# Fitting a minibinder to a DUF86 domain-containing protein

An arginine stands out on this target, projecting from a helix beside a patch of valine, alanine and methionine. Its side chain offers a partner both a charged tip and a long hydrocarbon stem. The target is a DUF86 domain-containing protein from an Actinomycetes bacterium, possibly a single domain of it, and the design is a 63-residue minibinder.

Target sequence: MTRSDDQRIADILDACDELEGVVGMRADGLTPDVVLLRAAERLLEIIGEAANSLSEAGAKQHPDLHWRSIARLRIVLAHHYHRTDPSLIWSYATEQAPALAAALRG

Starting binder: SRRRYFMILGKIVLEEYKEEGDEEAFRKMAKIIYEALKNLKDDDDDDDDDVDDFLKYLKKIIE

This is the structural model for those sequences.
């Protein structure tokens, strides 16, 4: 049995909230940046996976969101070959993830 | 708490290294997380059982 679209949206929001915490810890300067970067990468990958798993009906509930682009995060963040540029990760975490969470909450 | 939140992030990160299969990198990351968590101070109380358990787990990986 697969998870519902509601649960997939909840997973995205939870990951966005976790990302906000990661950004906050980074700003404090007390935590090793390598740990925070890897956490951010995984959280963004979770967002992409949840977005990729949404049904057409689930995606239509938020038609202003470019779900294809959001789902592409899992491809961009694949660890098999290369780590993603840290500046891109932080750009996603500080700009795009908060915007996504705001759009989902309405 | 700050220590509990870092423990949660540390678990996420450590699982990623475990899946990659590089045991040396896994152990090195566990050491980084261990030292950071040990040195991280909360406002109130550091007798969080979950954090203590995680620290013991990390120490076992390092050794």
């Amino acid at each position: 049995m697969t998870r519902s679209d509601d649960q997939r949206i909840a997973d995205i929001l939870d990951a966005c909230d976790e990302l906000e915490g990661v950004v906050g810890m980074r700003a404090d300067g007390l935590t090793p940046d390598v740990v925070l970067l890897r956490a951010a990468e995984r959280l963004l990958e979770i967002i992409g996976e949840a977005a990729n798993s949404l049904s057409e009906a689930g995606a239509k509930q938020h038609p202003d969101l470019h779900w294809r682009s959001i789902a592409r995060l899992r491809i961009v963040l694949a660890h098999h070959y290369h780590r993603t540029d840290p500046s891109l990760i932080w750009s996603y975490a500080t700009e795009q993830a908060p915007a996504l969470a705001a759009a989902l909450r309405g | 708490s700050r220590r509990r939140y870092f423990m949660i992030l540390g678990k996420i990160v450590l699982e990623e290294y475990k899946e990659e299969g590089d045991e040396e990198a896994f152990r090195k990351m566990a050491k980084i997380i261990y030292e950071a968590l040990k040195n991280l101070k909360d406002d109130d109380d550091d007798d969080d059982d979950d954090v203590d358990d995680f620290l013991k787990y990390l120490k076992k990986i390092i050794e």

All structures and binding effects here are inferred by computation, and none has been measured.

At the start, the binder's first helix lays Tyr5, Phe6, Leu9 and Val13 across a surface that includes target Val22, Met25, Val35 and Ala39, while binder Tyr17 hydrogen-bonds to that arginine, Arg38. The second helix covers target Pro32, Val34 and Val35. Each mutant is made from the baseline, meaning the best design so far, and compared with it.

## Against the target's loop proline

Looking at Ala36→Glu, the predicted binding verdict is unfavorable. Binder Ala36, on the second helix, rests against target Pro32, and with glutamate there the binder has no reliable placement. A proline ring probably accommodates a methyl group more easily than a long side chain whose charge needs water. Alanine stays.

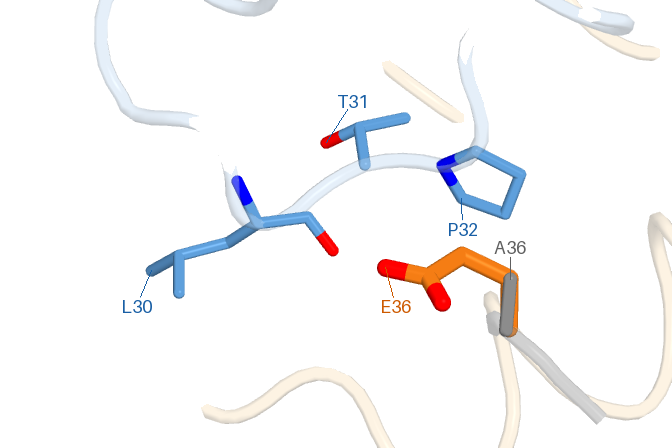
Ala36→Glu is shown with the old side chain in gray, the new one in orange, and target Leu30, Thr31 and Pro32 in blue. Throughout, dashed lines are the polar contacts of just the one model drawn; the text follows the consensus of the predictions, so the two can differ.

## The middle of the first helix

In this binder, Val13→Phe is predicted to reduce binding. The valine sits against target Arg38 and Ala39, whereas the mutant yields no trustworthy complex. Alanine lets a neighboring helix come close, so there may be too little room for a phenyl ring.

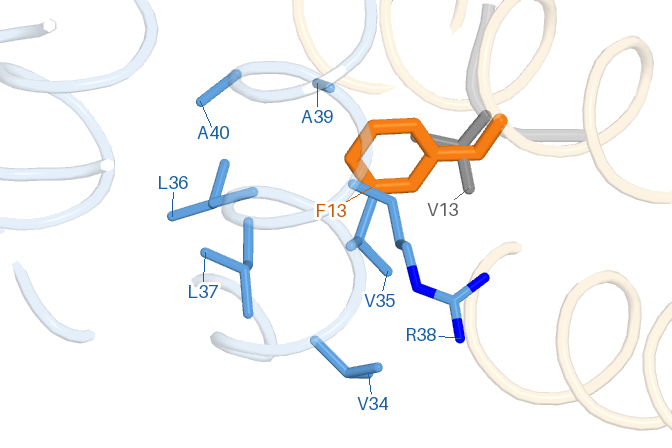
Val13→Phe is laid onto the earlier design's pose, beside the target stretch from Val34 to Ala40.

Val13→Met may leave the binder less potent than the baseline in predicted binding. Methionine is hydrophobic and more flexible than phenylalanine, yet no convincing arrangement replaces valine's fit against target Arg38 and Ala39. Flexibility apparently cannot make up for the extra length.

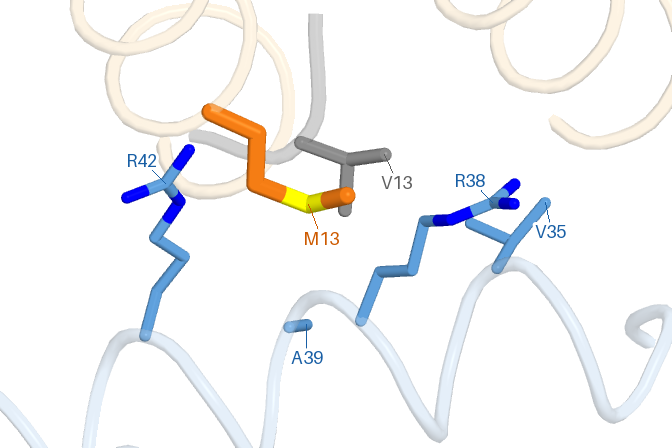
Val13→Met appears with target Val35, Arg38, Ala39 and Arg42.

Think of Leu9→Glu with Met29→Ile as a predicted downgrade to binding. Binder Leu9 lies over target Val22 and Ala39, while binder Met29, on the second helix, only grazes target Val34 and Val35. Where the mutant sits is uncertain. Burying a carboxylate among nonpolar groups is a plausible cause, but the two mutations cannot be judged separately.

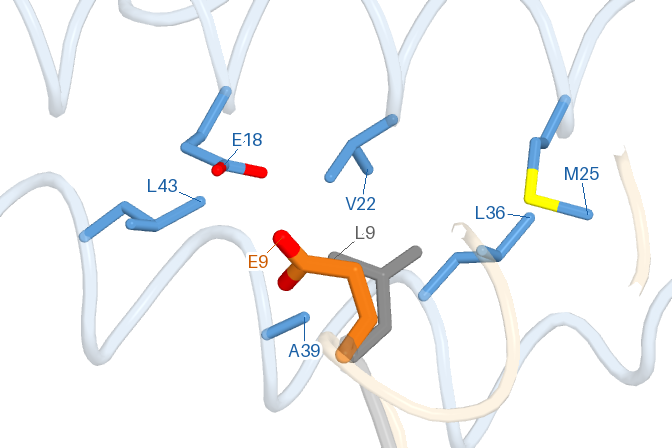
Leu9→Glu is superimposed on the earlier pose, near target Val22, Met25, Ala39 and Leu43.

For Val13→Met with Glu16→Pro, the computed verdict on binding is unfavorable. Binder Glu16 hydrogen-bonds to target His79 and lies near the like-charged target Glu45; the mutant's contacts cannot be assigned. Proline lacks a backbone NH and may distort the helix, though the methionine already does worse alone.

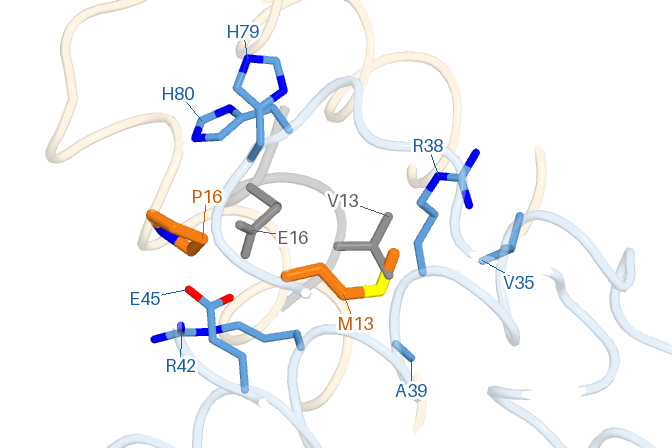
Val13→Met and Glu16→Pro are drawn with target Arg38, Ala39, Arg42, Glu45 and His79.

In this binder, Val13→Ile together with Tyr17→Leu reduces modelled binding. Binder Tyr17 both leans on target Arg38 and hydrogen-bonds to it. Leucine's side chain cannot make that bond, and isoleucine adds bulk next to the same arginine. Either could explain why the mutant has no dependable bound position.

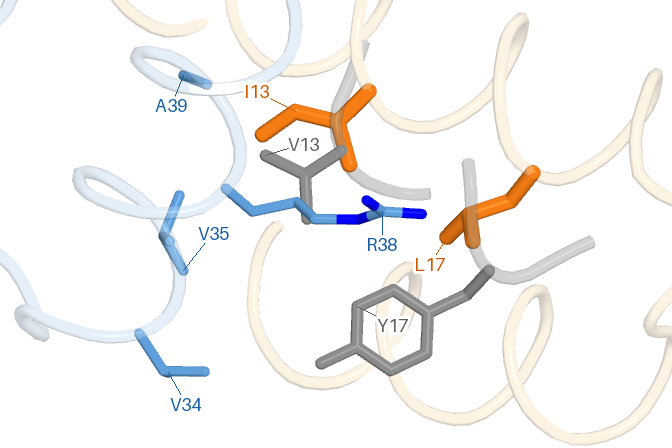
Val13→Ile and Tyr17→Leu are shown beside target Val34, Val35, Arg38 and Ala39.

## The second helix and the valine pair

Met29→Ser is expected to make the binder less potent at binding than the baseline, which is still the starting design. Methionine makes only glancing contact with target Val34 and Val35, and the serine mutant cannot be placed with confidence. A short, polar side chain presumably offers those valines even less.

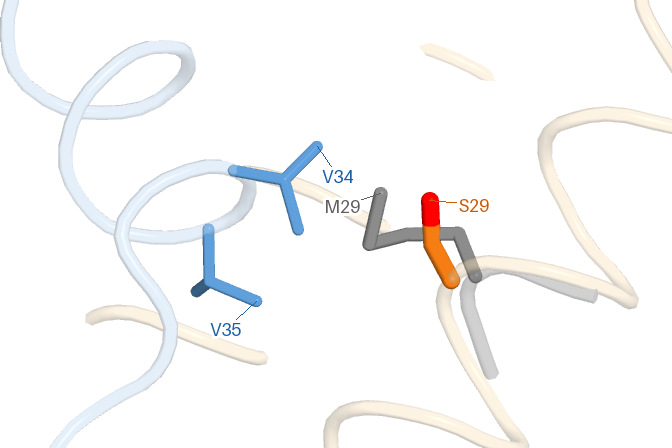
Met29→Ser is shown opposite target Val34 and Val35.

Think of Met29→Phe as a large upgrade to predicted binding. The ring packs against target Val34 and Val35, which methionine only brushed, suggesting that a broad, rigid side chain fills spare space. Contacts also appear elsewhere: binder Arg2 meets target Leu30, binder Phe6 reaches target Pro32, and binder Glu16 lies against target Arg42. This mutant becomes the baseline.

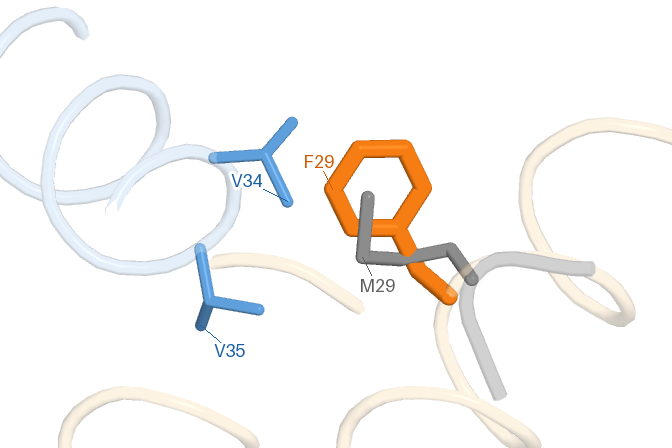
Met29→Phe is shown opposite target Val34 and Val35.

Looking at Lys28→Tyr, the predicted verdict is strongly unfavorable for binding. Although next to binder Phe29 in sequence, neither side chain touches the target consistently. Binder Arg2 shifts from target Leu30 to Asp28, but the contacts do not explain so large a loss. Lysine is retained.

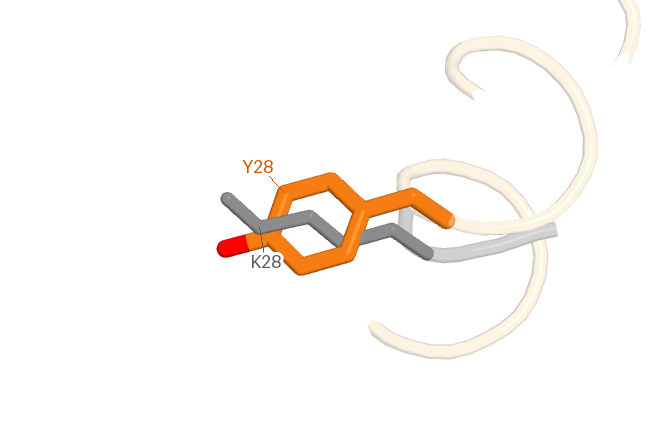
Lys28→Tyr is shown with no target residue close enough to draw.

## The two ends of the first helix

In this binder, Tyr5→Leu boosts predicted binding. In the baseline, tyrosine hydrogen-bonds to the backbone and side chain of target Glu18 and rests on Glu18, Gly21 and Met25. Leucine keeps only the Gly21 and Met25 contacts. It may suit that nonpolar surface better, and hydrogen bonds that compete with water often contribute little. Leu5 joins Phe29 in the baseline.

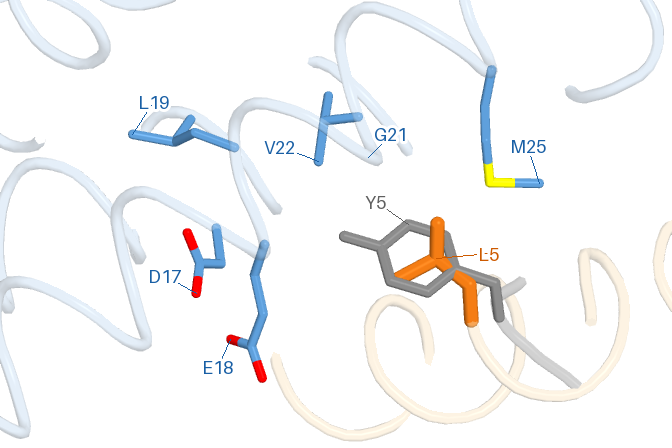
Tyr5→Leu appears with target Glu18, Gly21, Val22 and Met25.

Glu16→Asp with Glu20→Gln may render the binder more potent than the baseline in computed binding. Binder Glu16 by now forms a salt bridge with target Arg42. The shorter aspartate bridges to both Arg38 and Arg42, though it remains near target Glu45. Binder Gln20 settles against target His80, where glutamate had no steady partner, and binder Phe29 loses a contact with target Arg38.

Better charge pairing and the histidine contact could each help, but neither mutation is tested alone. Both are carried forward.

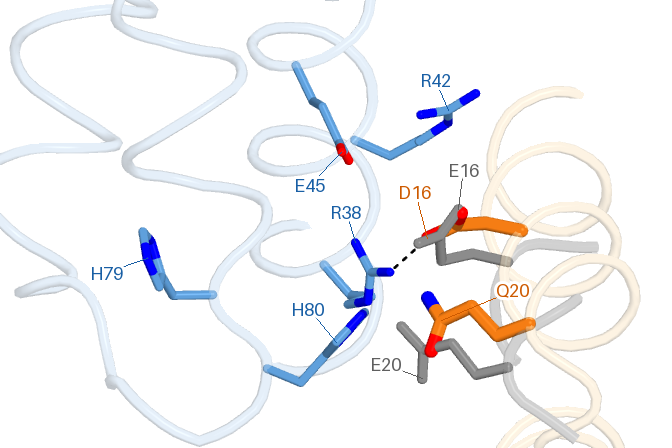
Glu16→Asp and Glu20→Gln are drawn with target Arg38, Arg42, Glu45, His79 and His80.

## Around target Val35

Think of Val13→Ile, this time alone, as a large downgrade to modelled binding. Isoleucine keeps valine's contacts with target Arg38 and Ala39 and adds Val35. Binder Phe29 regains target Arg38, while binder Ile12 loses target Leu43. One extra methylene may wedge the helix out of its preferred position, which would fit the results with phenylalanine and methionine. Touching more of the target does not guarantee a better fit.

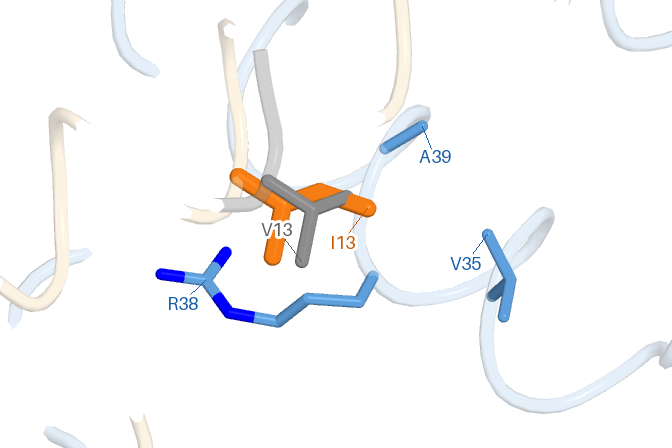
Val13→Ile is shown beside target Val35, Arg38 and Ala39.

For Phe6→Leu, the predicted binding verdict is strongly unfavorable. The ring spans target Met25, Thr31, Pro32 and Val35, whereas leucine reaches only Met25 and Thr31. Binder Arg2 and Ile12 lose target Leu30 and Leu43, respectively, and binder Leu40 trades target Thr31 for Leu30. New contacts from binder Phe29 to target Arg38 and binder Ile32 to target Val35 do not compensate. The ring's breadth likely helps seat the whole binder.

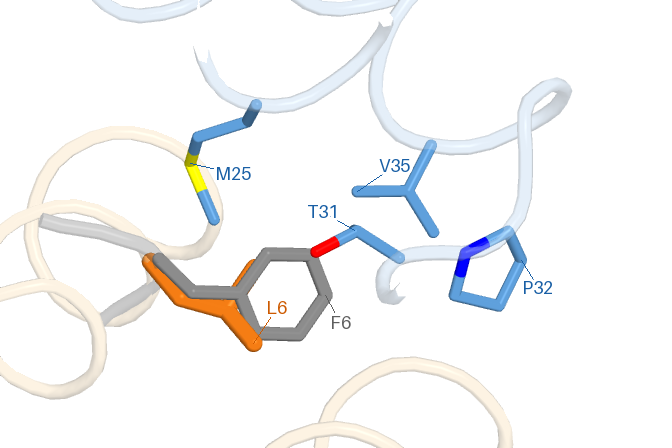
Phe6→Leu appears among target Met25, Thr31, Pro32 and Val35.

In this binder, Ile33→Gln sharply reduces expected binding. Isoleucine presses on target Val35 from the second helix, and the glutamine mutant has no well-defined complex. An amide there would probably shed water without finding a hydrogen-bond partner on the valine's side chain.

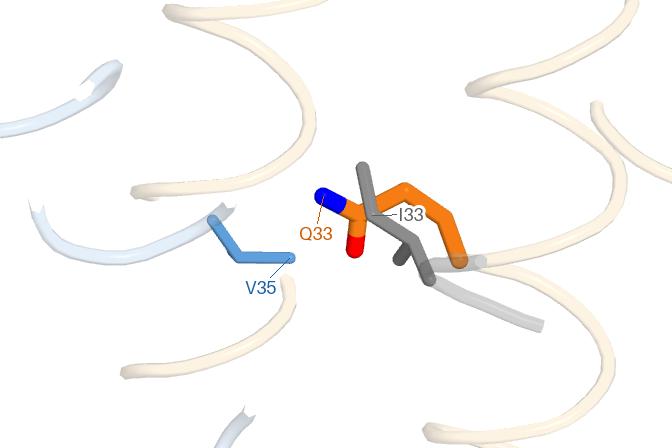
Ile33→Gln is shown next to target Val35.

## Along the arginine-bearing helix

Glu19→Ala is predicted to leave the binder about as potent at binding as the baseline. The glutamate, on the first helix, only skims target Arg42, and alanine makes no lasting contact. That fleeting approach of opposite charges seems to matter little. The baseline keeps Glu19.

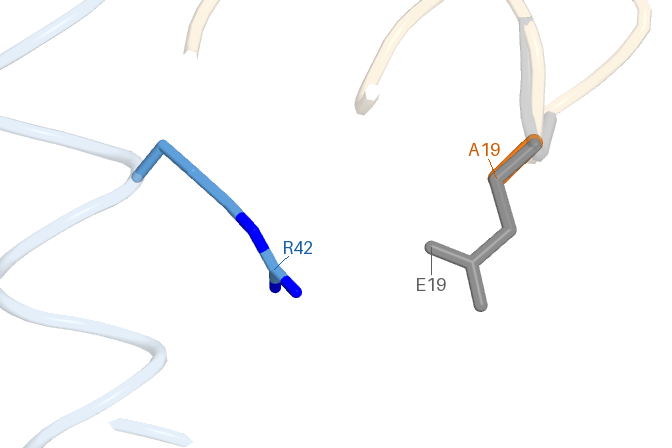
Glu19→Ala is shown with target Arg42.

Think of Leu9→Tyr with Val13→Tyr as a large predicted downgrade to binding. The original residues flank target Ala39, with leucine also touching Val22 and valine touching Arg38. The mutant gives no credible bound structure. Two bulky, hydroxyl-tipped rings probably overfill the space, though their individual effects are unknown.

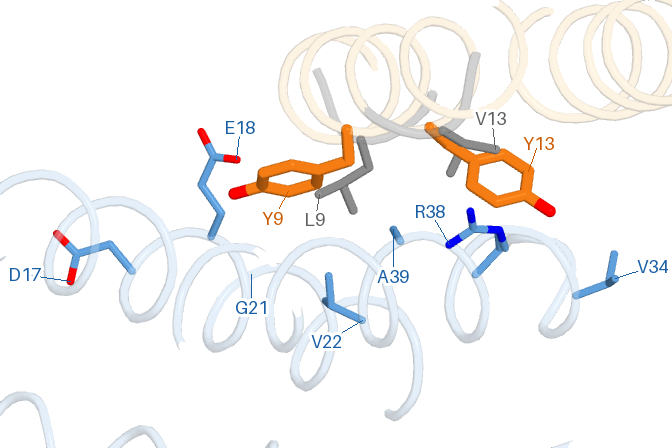
Leu9→Tyr and Val13→Tyr are laid onto the earlier pose, near target Glu18, Val22, Arg38 and Ala39.

## The interface as a whole

The best design carries Tyr5→Leu, Glu16→Asp, Glu20→Gln and Met29→Phe. Its predicted binding is far better than the starting design's, and its interface is modelled with confidence.

Final binder: SRRRLFMILGKIVLEDYKEQGDEEAFRKFAKIIYEALKNLKDDDDDDDDDVDDFLKYLKKIIE

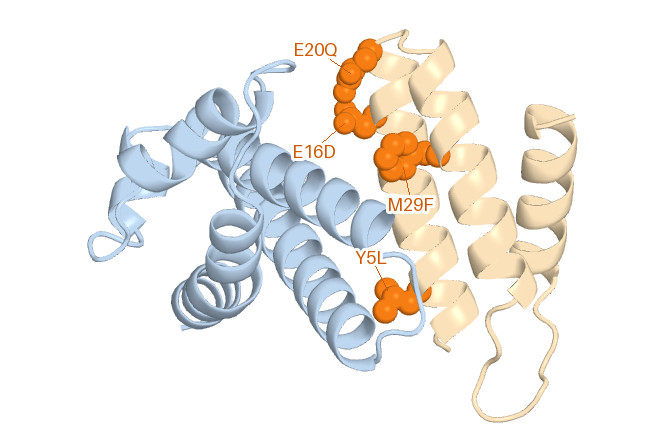
The whole final complex shows the target in pale blue and the binder in pale orange, with side chains that differ from the start as orange spheres.

The predictions favor a hydrophobic core sized position by position. Phenylalanine suits binder position 6, across target Met25, Thr31, Pro32 and Val35, and position 29, over target Val34 and Val35. Binder Leu5, Leu9 and Ile33 supply aliphatic packing. Small side chains are preferred at binder Val13, facing target Arg38 and Ala39, and at binder Ala36, facing target Pro32.

At the polar edge, they favor binder Asp16 and Gln20 as a pair, with the acid engaging target Arg38 and Arg42 and the amide beside target His80. Binder Tyr17 keeps its hydrogen bond to Arg38, although its own contribution is never isolated.

They argue against enlarging binder Val13, shrinking Phe6, or putting polar or charged groups against the target's valines and proline. Positions outside the contact surface also deserve care, since tyrosine at binder position 28 carries a large predicted binding cost without steadily touching the target.